# A minibinder at the edge of a DUF6898 sheet

The binder covers the edge of a β-sheet in a DUF6898 domain-containing protein from Rhodovibrionaceae. This surface offers exposed backbone groups and hydrophobic side chains bordered by charges, some from a neighboring helix. The starting design, an 81-residue minibinder, pairs its fourth strand with the edge and lays its second helix across the sheet. All structures and binding outcomes here are computed predictions, not measurements.

Target sequence: MREGGVIIEFIPRGRFVKVSAMDVKTLTEVCIVGDAQQSEDELKRTAKQKLRYVLDRDRKPRGSGKGGIVV

Starting design: QRVREIVIDAGISIVVDEPESDPRKLVITIRRNASASALREARTRIRRELRGLSPDFIMHFIDRLERLAGEPGARIELELD

Co-folded model of the target and the binder:
């Protein structure tokens, strides 16, 4: 069973949009609130970055391995 | 390479991007409100498209899909590693 992946949800809340990102493997979930006028791509990226940060924080910092995405 | 769009009714479209060598990137976008019948069809199609993944994950994703379908303007996407 492998499974990197993220579920992204966009829920409008008036002038704001609640965007959640959940890690498929751990079911760790984060949420951000963004302006409804922001692009969905920007909101998604922000939520995914927060999720990555939380996943890395909940483990040891990745200094001994690699920090997040290496390109 | 394998980008498909599955339109179930006016309220739901599912876009599947599954490259042959690494089928881990599935983008499923559910737009607008959806009828109960459209949701049932979407669940069937999603279970089929995600068949190689953990049953616990598939069940969880479908539960969230159903929850969001009742939220006007909500969207859900799944991106696999």
């Amino acid at each position: 069973m492998r499974e990197g992946g993220v579920i992204i949800e966009f829920i409008p809340r008036g002038r704001f949009v609640k965007v959640s990102a959940m890690d498929v493997k751990t079911l760790t979930e984060v949420c951000i609130v963004g302006d409804a006028q922001q692009s969905e791509d920007e909101l998604k990226r922000t939520a995914k970055q927060k999720l990555r940060y939380v996943l890395d924080r909940d483990r040891k910092p990745r200094g001994s391995g690699k920090g997040g995405i290496v390109v | 390479q394998r980008v498909r769009e599955i339109v179930i009714d006016a309220g739901i479209s599912i876009v599947v991007d599954e490259p042959e060598s690494d089928p881990r990137k599935l983008v499923i976008t559910i737009r607008r409100n959806a009828s109960a019948s459209a949701l049932r069809e979407a669940r069937t199609r999603i279970r089929r498209e995600l068949r190689g993944l953990s049953p616990d994950f598939i069940m969880h994703f479908i539960d969230r899909l159903e929850r969001l379908a009742g939220e006007p303007g909500a969207r859900i996407e799944l991106e696999l590693d």

Each round makes substitutions in the incumbent, the best design so far.

## Round 1: glycine 73 to isoleucine, arginine 75 to alanine

Predicted binding after these substitutions is far worse than that of the starting design, which stays. Binder Gly73 only grazes target Phe10 and Pro12, while Arg75 pairs its backbone with Phe10, rests against it and forms a salt bridge with target Glu40. The variant cannot be placed reliably on the target, so its contacts are unknown. Crowding at 73 and loss of the arginine are both plausible causes.

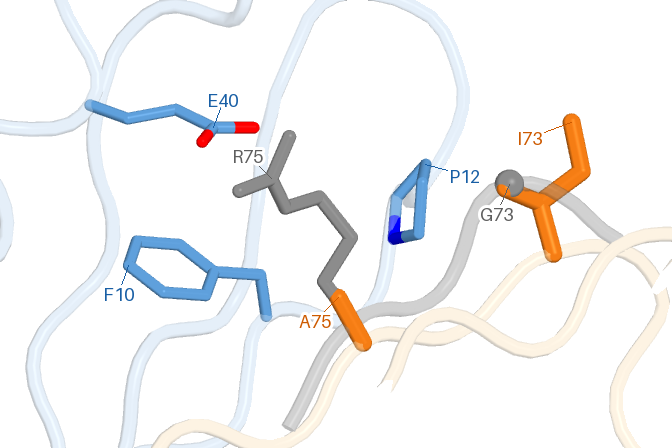
Glycine 73 to isoleucine and arginine 75 to alanine, with old side chains gray, new ones orange, and target Phe10, Pro12 and Glu40 blue. Each close-up shows one of several predicted models, with close polar atoms joined by dashes; the text follows the consensus of the predictions, so the two can differ.

## Round 2: phenylalanine 57 to aspartate, glutamate 79 to phenylalanine

The predicted verdict on this pair is a large loss, and neither is kept. Binder position 57 still touches target Val24 but loses Ile7. Position 79 keeps its backbone hydrogen bond to target Val6, trading salt bridges with Lys44 and Lys48 for contact with Ile8. Placing a charge on a hydrophobic patch and breaking ion pairs could each be costly.

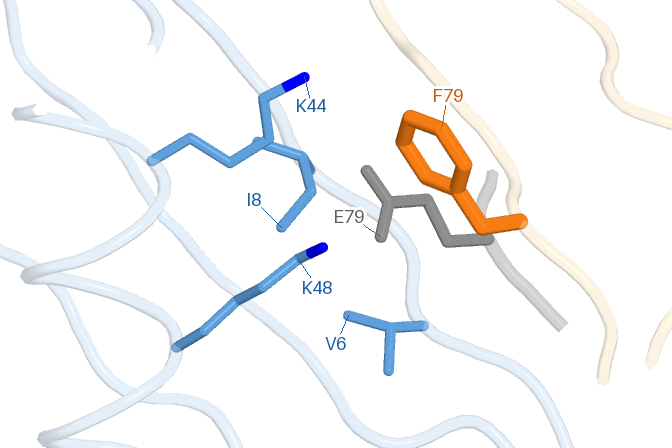
Glutamate 79 to phenylalanine, with target Val6, Ile8, Lys44 and Lys48.

## Round 3: phenylalanine 61 to tyrosine, glutamate 77 to valine

This variant is expected to bind far more loosely than the incumbent and is dropped. Either ring at binder position 61 lies against target Ile7. Binder Val77 retains the backbone bond to target Ile8 but lacks the glutamate's contact with Phe10 and salt bridge with Lys44. Neither substitution can be blamed alone.

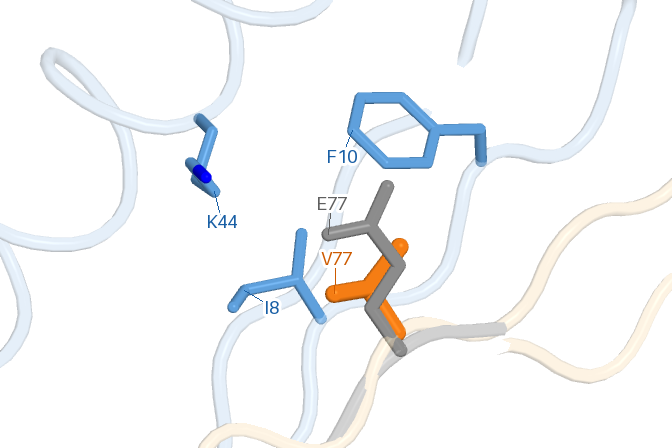
Glutamate 77 to valine, with target Ile8, Phe10 and Lys44.

## Round 4: isoleucine 76 to leucine, glutamate 77 to valine

In this variant the modeled interaction is strengthened, and both substitutions carry forward. Binder Leu76 meets target Ile7 and Glu9, as isoleucine does. Val77 gives up the bridge to target Lys44 but escapes the like charge of Glu40, and this time settles against Ile8 and Phe10. Valine suits strands and nonpolar neighbors, although round 3 suggests its value depends on context.

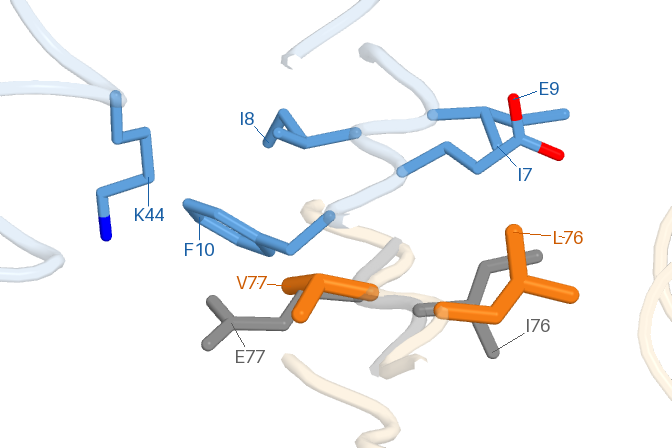
Isoleucine 76 to leucine and glutamate 77 to valine, with target Ile7, Ile8, Glu9, Phe10 and Lys44.

## Round 5: aspartate 22 to glutamate, phenylalanine 57 to isoleucine

Computed binding with this pair is better than the incumbent's, and both are adopted. In a binder loop, Asp22 has no steady partner, whereas the longer Glu22 forms a salt bridge with target Arg2. On the binder helix, Ile57 keeps target Val24 and exchanges Ile7 for Glu3. Either change may supply the gain.

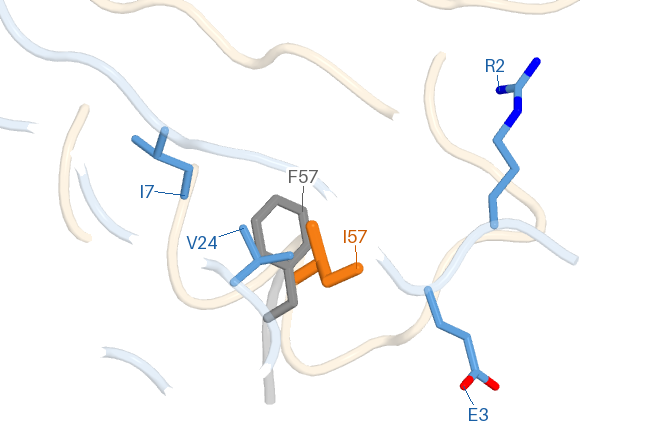
Phenylalanine 57 to isoleucine, with target Arg2, Glu3, Ile7 and Val24.

## Round 6: glutamate 71 to phenylalanine, leucine 76 to phenylalanine

The two phenylalanines bring a large predicted loss, so the incumbent stands. Binder position 71 surrenders its salt bridge with target Arg13 to lean on Ile11. Position 76 touches target Glu9 before and after. The missing ion pair may matter, as may the difficulty of fitting a ring at 76.

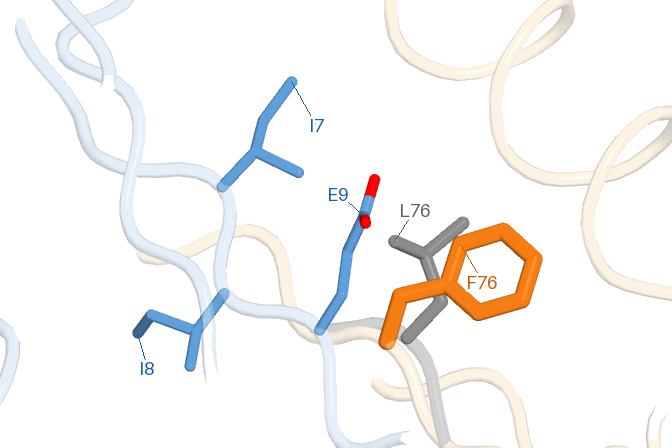
Leucine 76 to phenylalanine, with target Ile7, Ile8 and Glu9.

## Round 7: arginine 75 to lysine

The lysine variant is probably indistinguishable from the incumbent in predicted affinity, and Arg75 stays. Both residues pair with the backbone of target Phe10, lie against Phe10 and Glu40, and form a salt bridge with Glu40. A long, positive side chain appears sufficient.

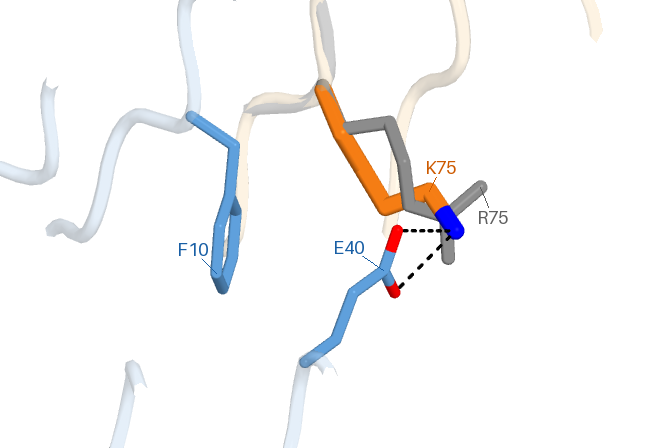
Arginine 75 to lysine, with target Phe10 and Glu40.

## Round 8: glycine 73 to isoleucine, alanine 74 to isoleucine

With two isoleucines, the modeled interaction is greatly weakened, and both are discarded. The small binder residues only brush target Phe10 and Pro12. Their replacements gain nothing, and position 74 loses its faint touch on Pro12. These contacts do not explain so large a loss; branched side chains may strain the start of the binder strand.

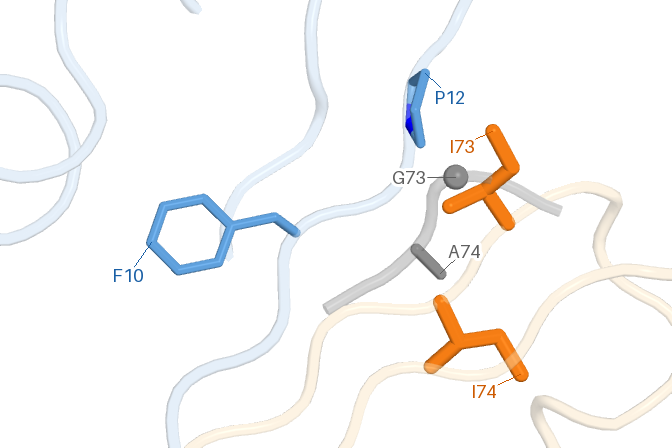
Glycine 73 and alanine 74 to isoleucine, with target Phe10 and Pro12.

## Round 9: glutamate 22 to arginine, glutamate 71 to lysine

Predicted binding after both charge reversals is on par with that of the incumbent, which remains. The salt bridges to target Arg2 and Arg13 disappear: binder Arg22 finds no steady partner, and Lys71 merely skims target Ile11. A new bridge from binder Arg67 to target Glu9 may compensate, or the loop bridges may contribute little.

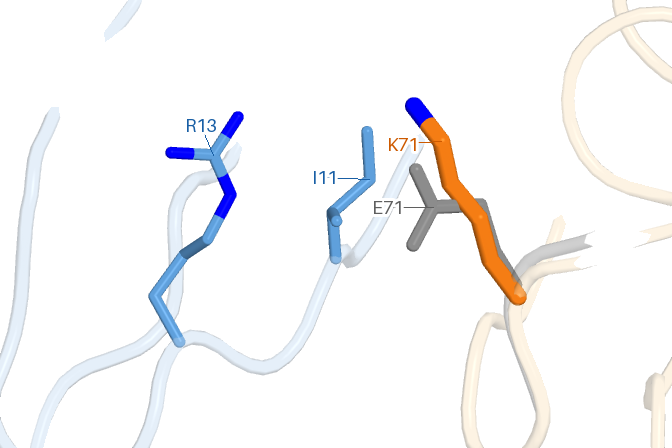
Glutamate 71 to lysine, with target Ile11 and Arg13.

## Round 10: leucine 53 to valine

The computed verdict on valine is a gain, and it joins the incumbent. Either side chain rests on target Arg2, but now binder Gly52 and Ser54 both form backbone hydrogen bonds with Arg2, and Ser54 also contacts target Glu3. The shorter side chain seems to let the loop lie closer to the target's amino terminus.

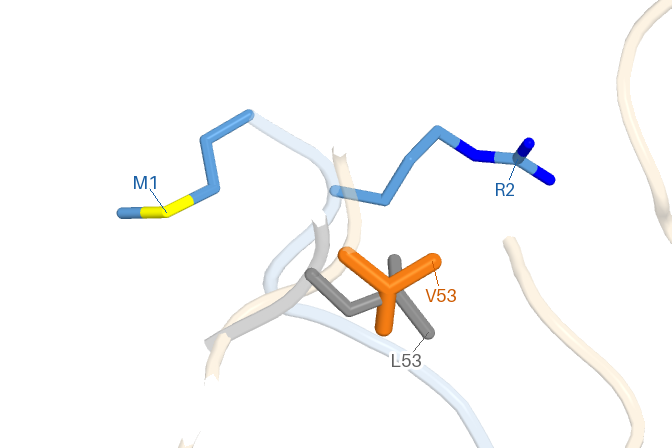
Leucine 53 to valine, with target Met1 and Arg2.

## Round 11: glutamate 22 to phenylalanine, phenylalanine 61 to tyrosine

This pair is expected to bind about as tightly as the incumbent and is not adopted. Binder Glu22 by now only grazes target Arg2; Phe22 lies against it, while binder Leu80 loses that contact. Tyr61 keeps target Ile7. Tyrosine thus appears tolerable here, leaving the loss in round 3 without a single clear cause.

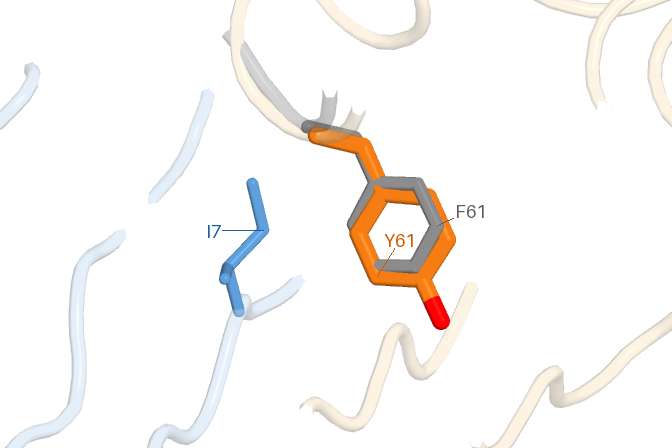
Phenylalanine 61 to tyrosine, with target Ile7.

## Round 12: arginine 24 to tryptophan, phenylalanine 61 to histidine

In this variant the predicted interaction is much weaker, and the incumbent holds. Binder Trp24 removes a positive charge near target Arg2 but makes no lasting contact. His61 scarcely reaches target Ile7, on which phenylalanine rests. The smaller, more polar ring is a plausible cause, though tryptophan may contribute.

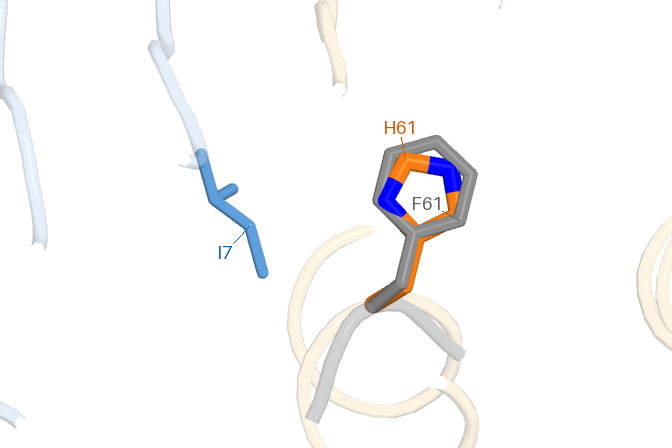
Phenylalanine 61 to histidine, with target Ile7.

## Round 13: glutamate 22 to leucine, glutamate 79 to arginine

Modeled binding after these substitutions is worse than the incumbent's, and neither is retained. Binder Arg79 keeps the backbone bond to target Val6, but loses Ile8 and faces Lys44 and Lys48 with like charge instead of salt bridges. Binder positions 22, 52 and 53 also lose touch with target Arg2. Repulsion probably accounts for part of the loss.

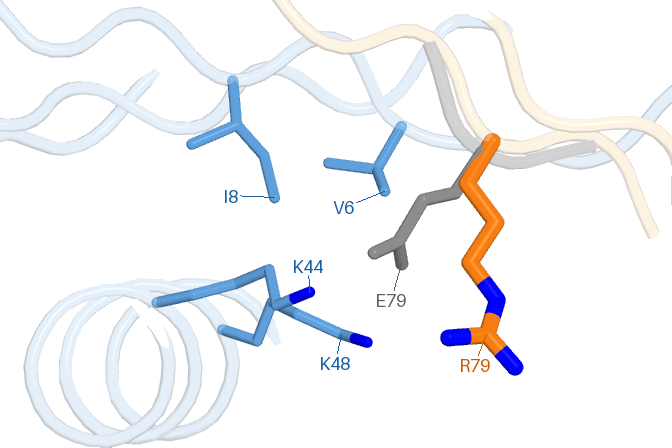
Glutamate 79 to arginine, with target Val6, Ile8, Lys44 and Lys48.

## Round 14: aspartate 56 to arginine

The predicted verdict on arginine is neutral, so Asp56 stays. The aspartate has no steady target contact, whereas Arg56 donates hydrogen bonds to the backbone of target Val24 and Lys25. Competition from water may limit their worth, or the accompanying loss of contact between binder Val53 and target Arg2 may offset them.

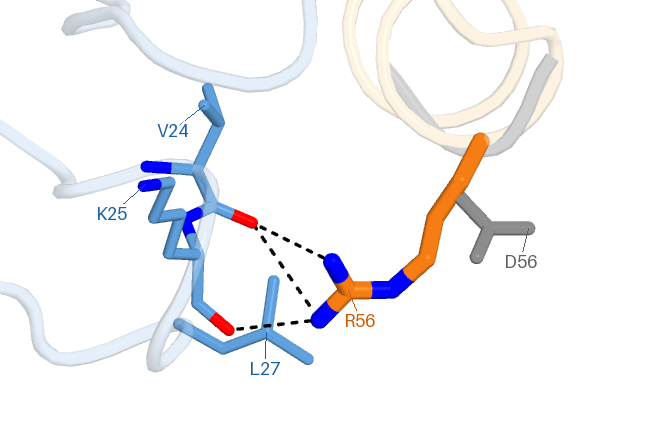
Aspartate 56 to arginine, with target Val24, Lys25 and Leu27.

## Round 15: arginine 64 to glutamate, leucine 80 to phenylalanine

This variant is predicted to bind more loosely than the incumbent and is set aside. Binder Arg64 bridges target Glu9 and Glu29; Glu64 loses both links and puts a negative charge beside Glu9. Position 80 trades contact with target Arg2 for a glancing touch on Gly4 and Gly5, and binder Asp81 loses its hydrogen bond to Arg2. Both substitutions could hurt.

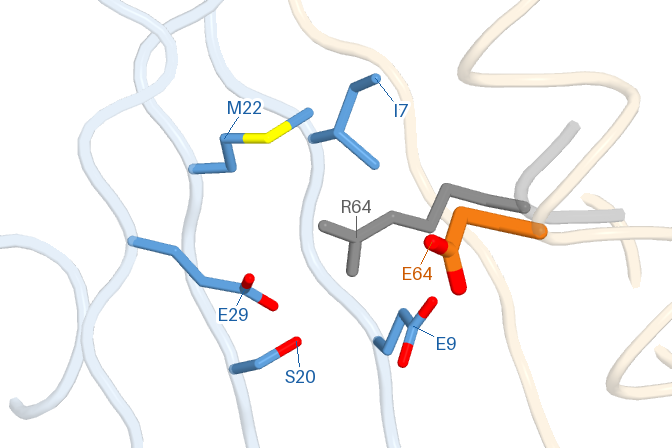
Arginine 64 to glutamate, with target Ile7, Glu9, Ser20, Met22 and Glu29.

## Round 16: lysine 25 to threonine, valine 53 to tyrosine

With this pair the computed interaction is weakened, and the incumbent is unchanged. Binder Thr25 removes a like charge near target Lys44 and has no steady partner. Tyr53 meets target Arg2 as valine does, but binder Leu80 loses its contact there. The large ring may disturb this corner, although its effect is not isolated.

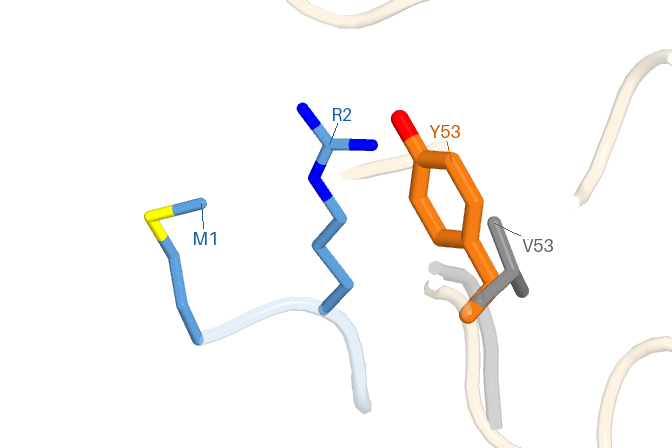
Valine 53 to tyrosine, with target Met1 and Arg2.

## The resulting design

The best design is the incumbent from round 10, predicted to bind far better than the start. It carries aspartate 22 to glutamate, leucine 53 to valine, phenylalanine 57 to isoleucine, isoleucine 76 to leucine and glutamate 77 to valine.

Final design: QRVREIVIDAGISIVVDEPESEPRKLVITIRRNASASALREARTRIRRELRGVSPDIIMHFIDRLERLAGEPGARLVLELD

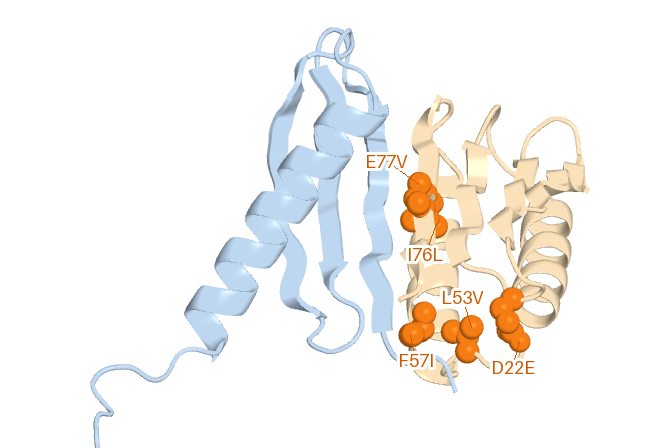
The final complex, with the target pale blue, the binder pale orange and side chains that differ from the start as orange spheres.

## What this target wants from a binder

The predictions favor a strand that extends the target's sheet, with binder positions 75, 77, 79 and 81 hydrogen-bonded to the backbone of target Phe10, Ile8, Val6 and Gly4. Leucine 76 and valine 77 are favored as a pair. On the binder helix, isoleucine at 57 covers target Val24, and phenylalanine at 61, or tyrosine in some settings, covers target Ile7. Compact valine at 53, the only gain isolated to one substitution, accompanies extra backbone bonds to target Arg2.

The favored designs also match charges: arginine at binder 64 for target Glu9 and Glu29, arginine or lysine at 75 for target Glu40, and glutamate at 79 for target Lys44 and Lys48. Charge at binder 22, 56 and 71 appears less important.

The predictions argue against bulk at binder 53, 73 and 74, phenylalanines at 71 and 76 together, aspartate at 57, histidine at 61, and removing or reversing the matched charges. Each of these cautions rests on paired substitutions, so the cost of any one remains an inference.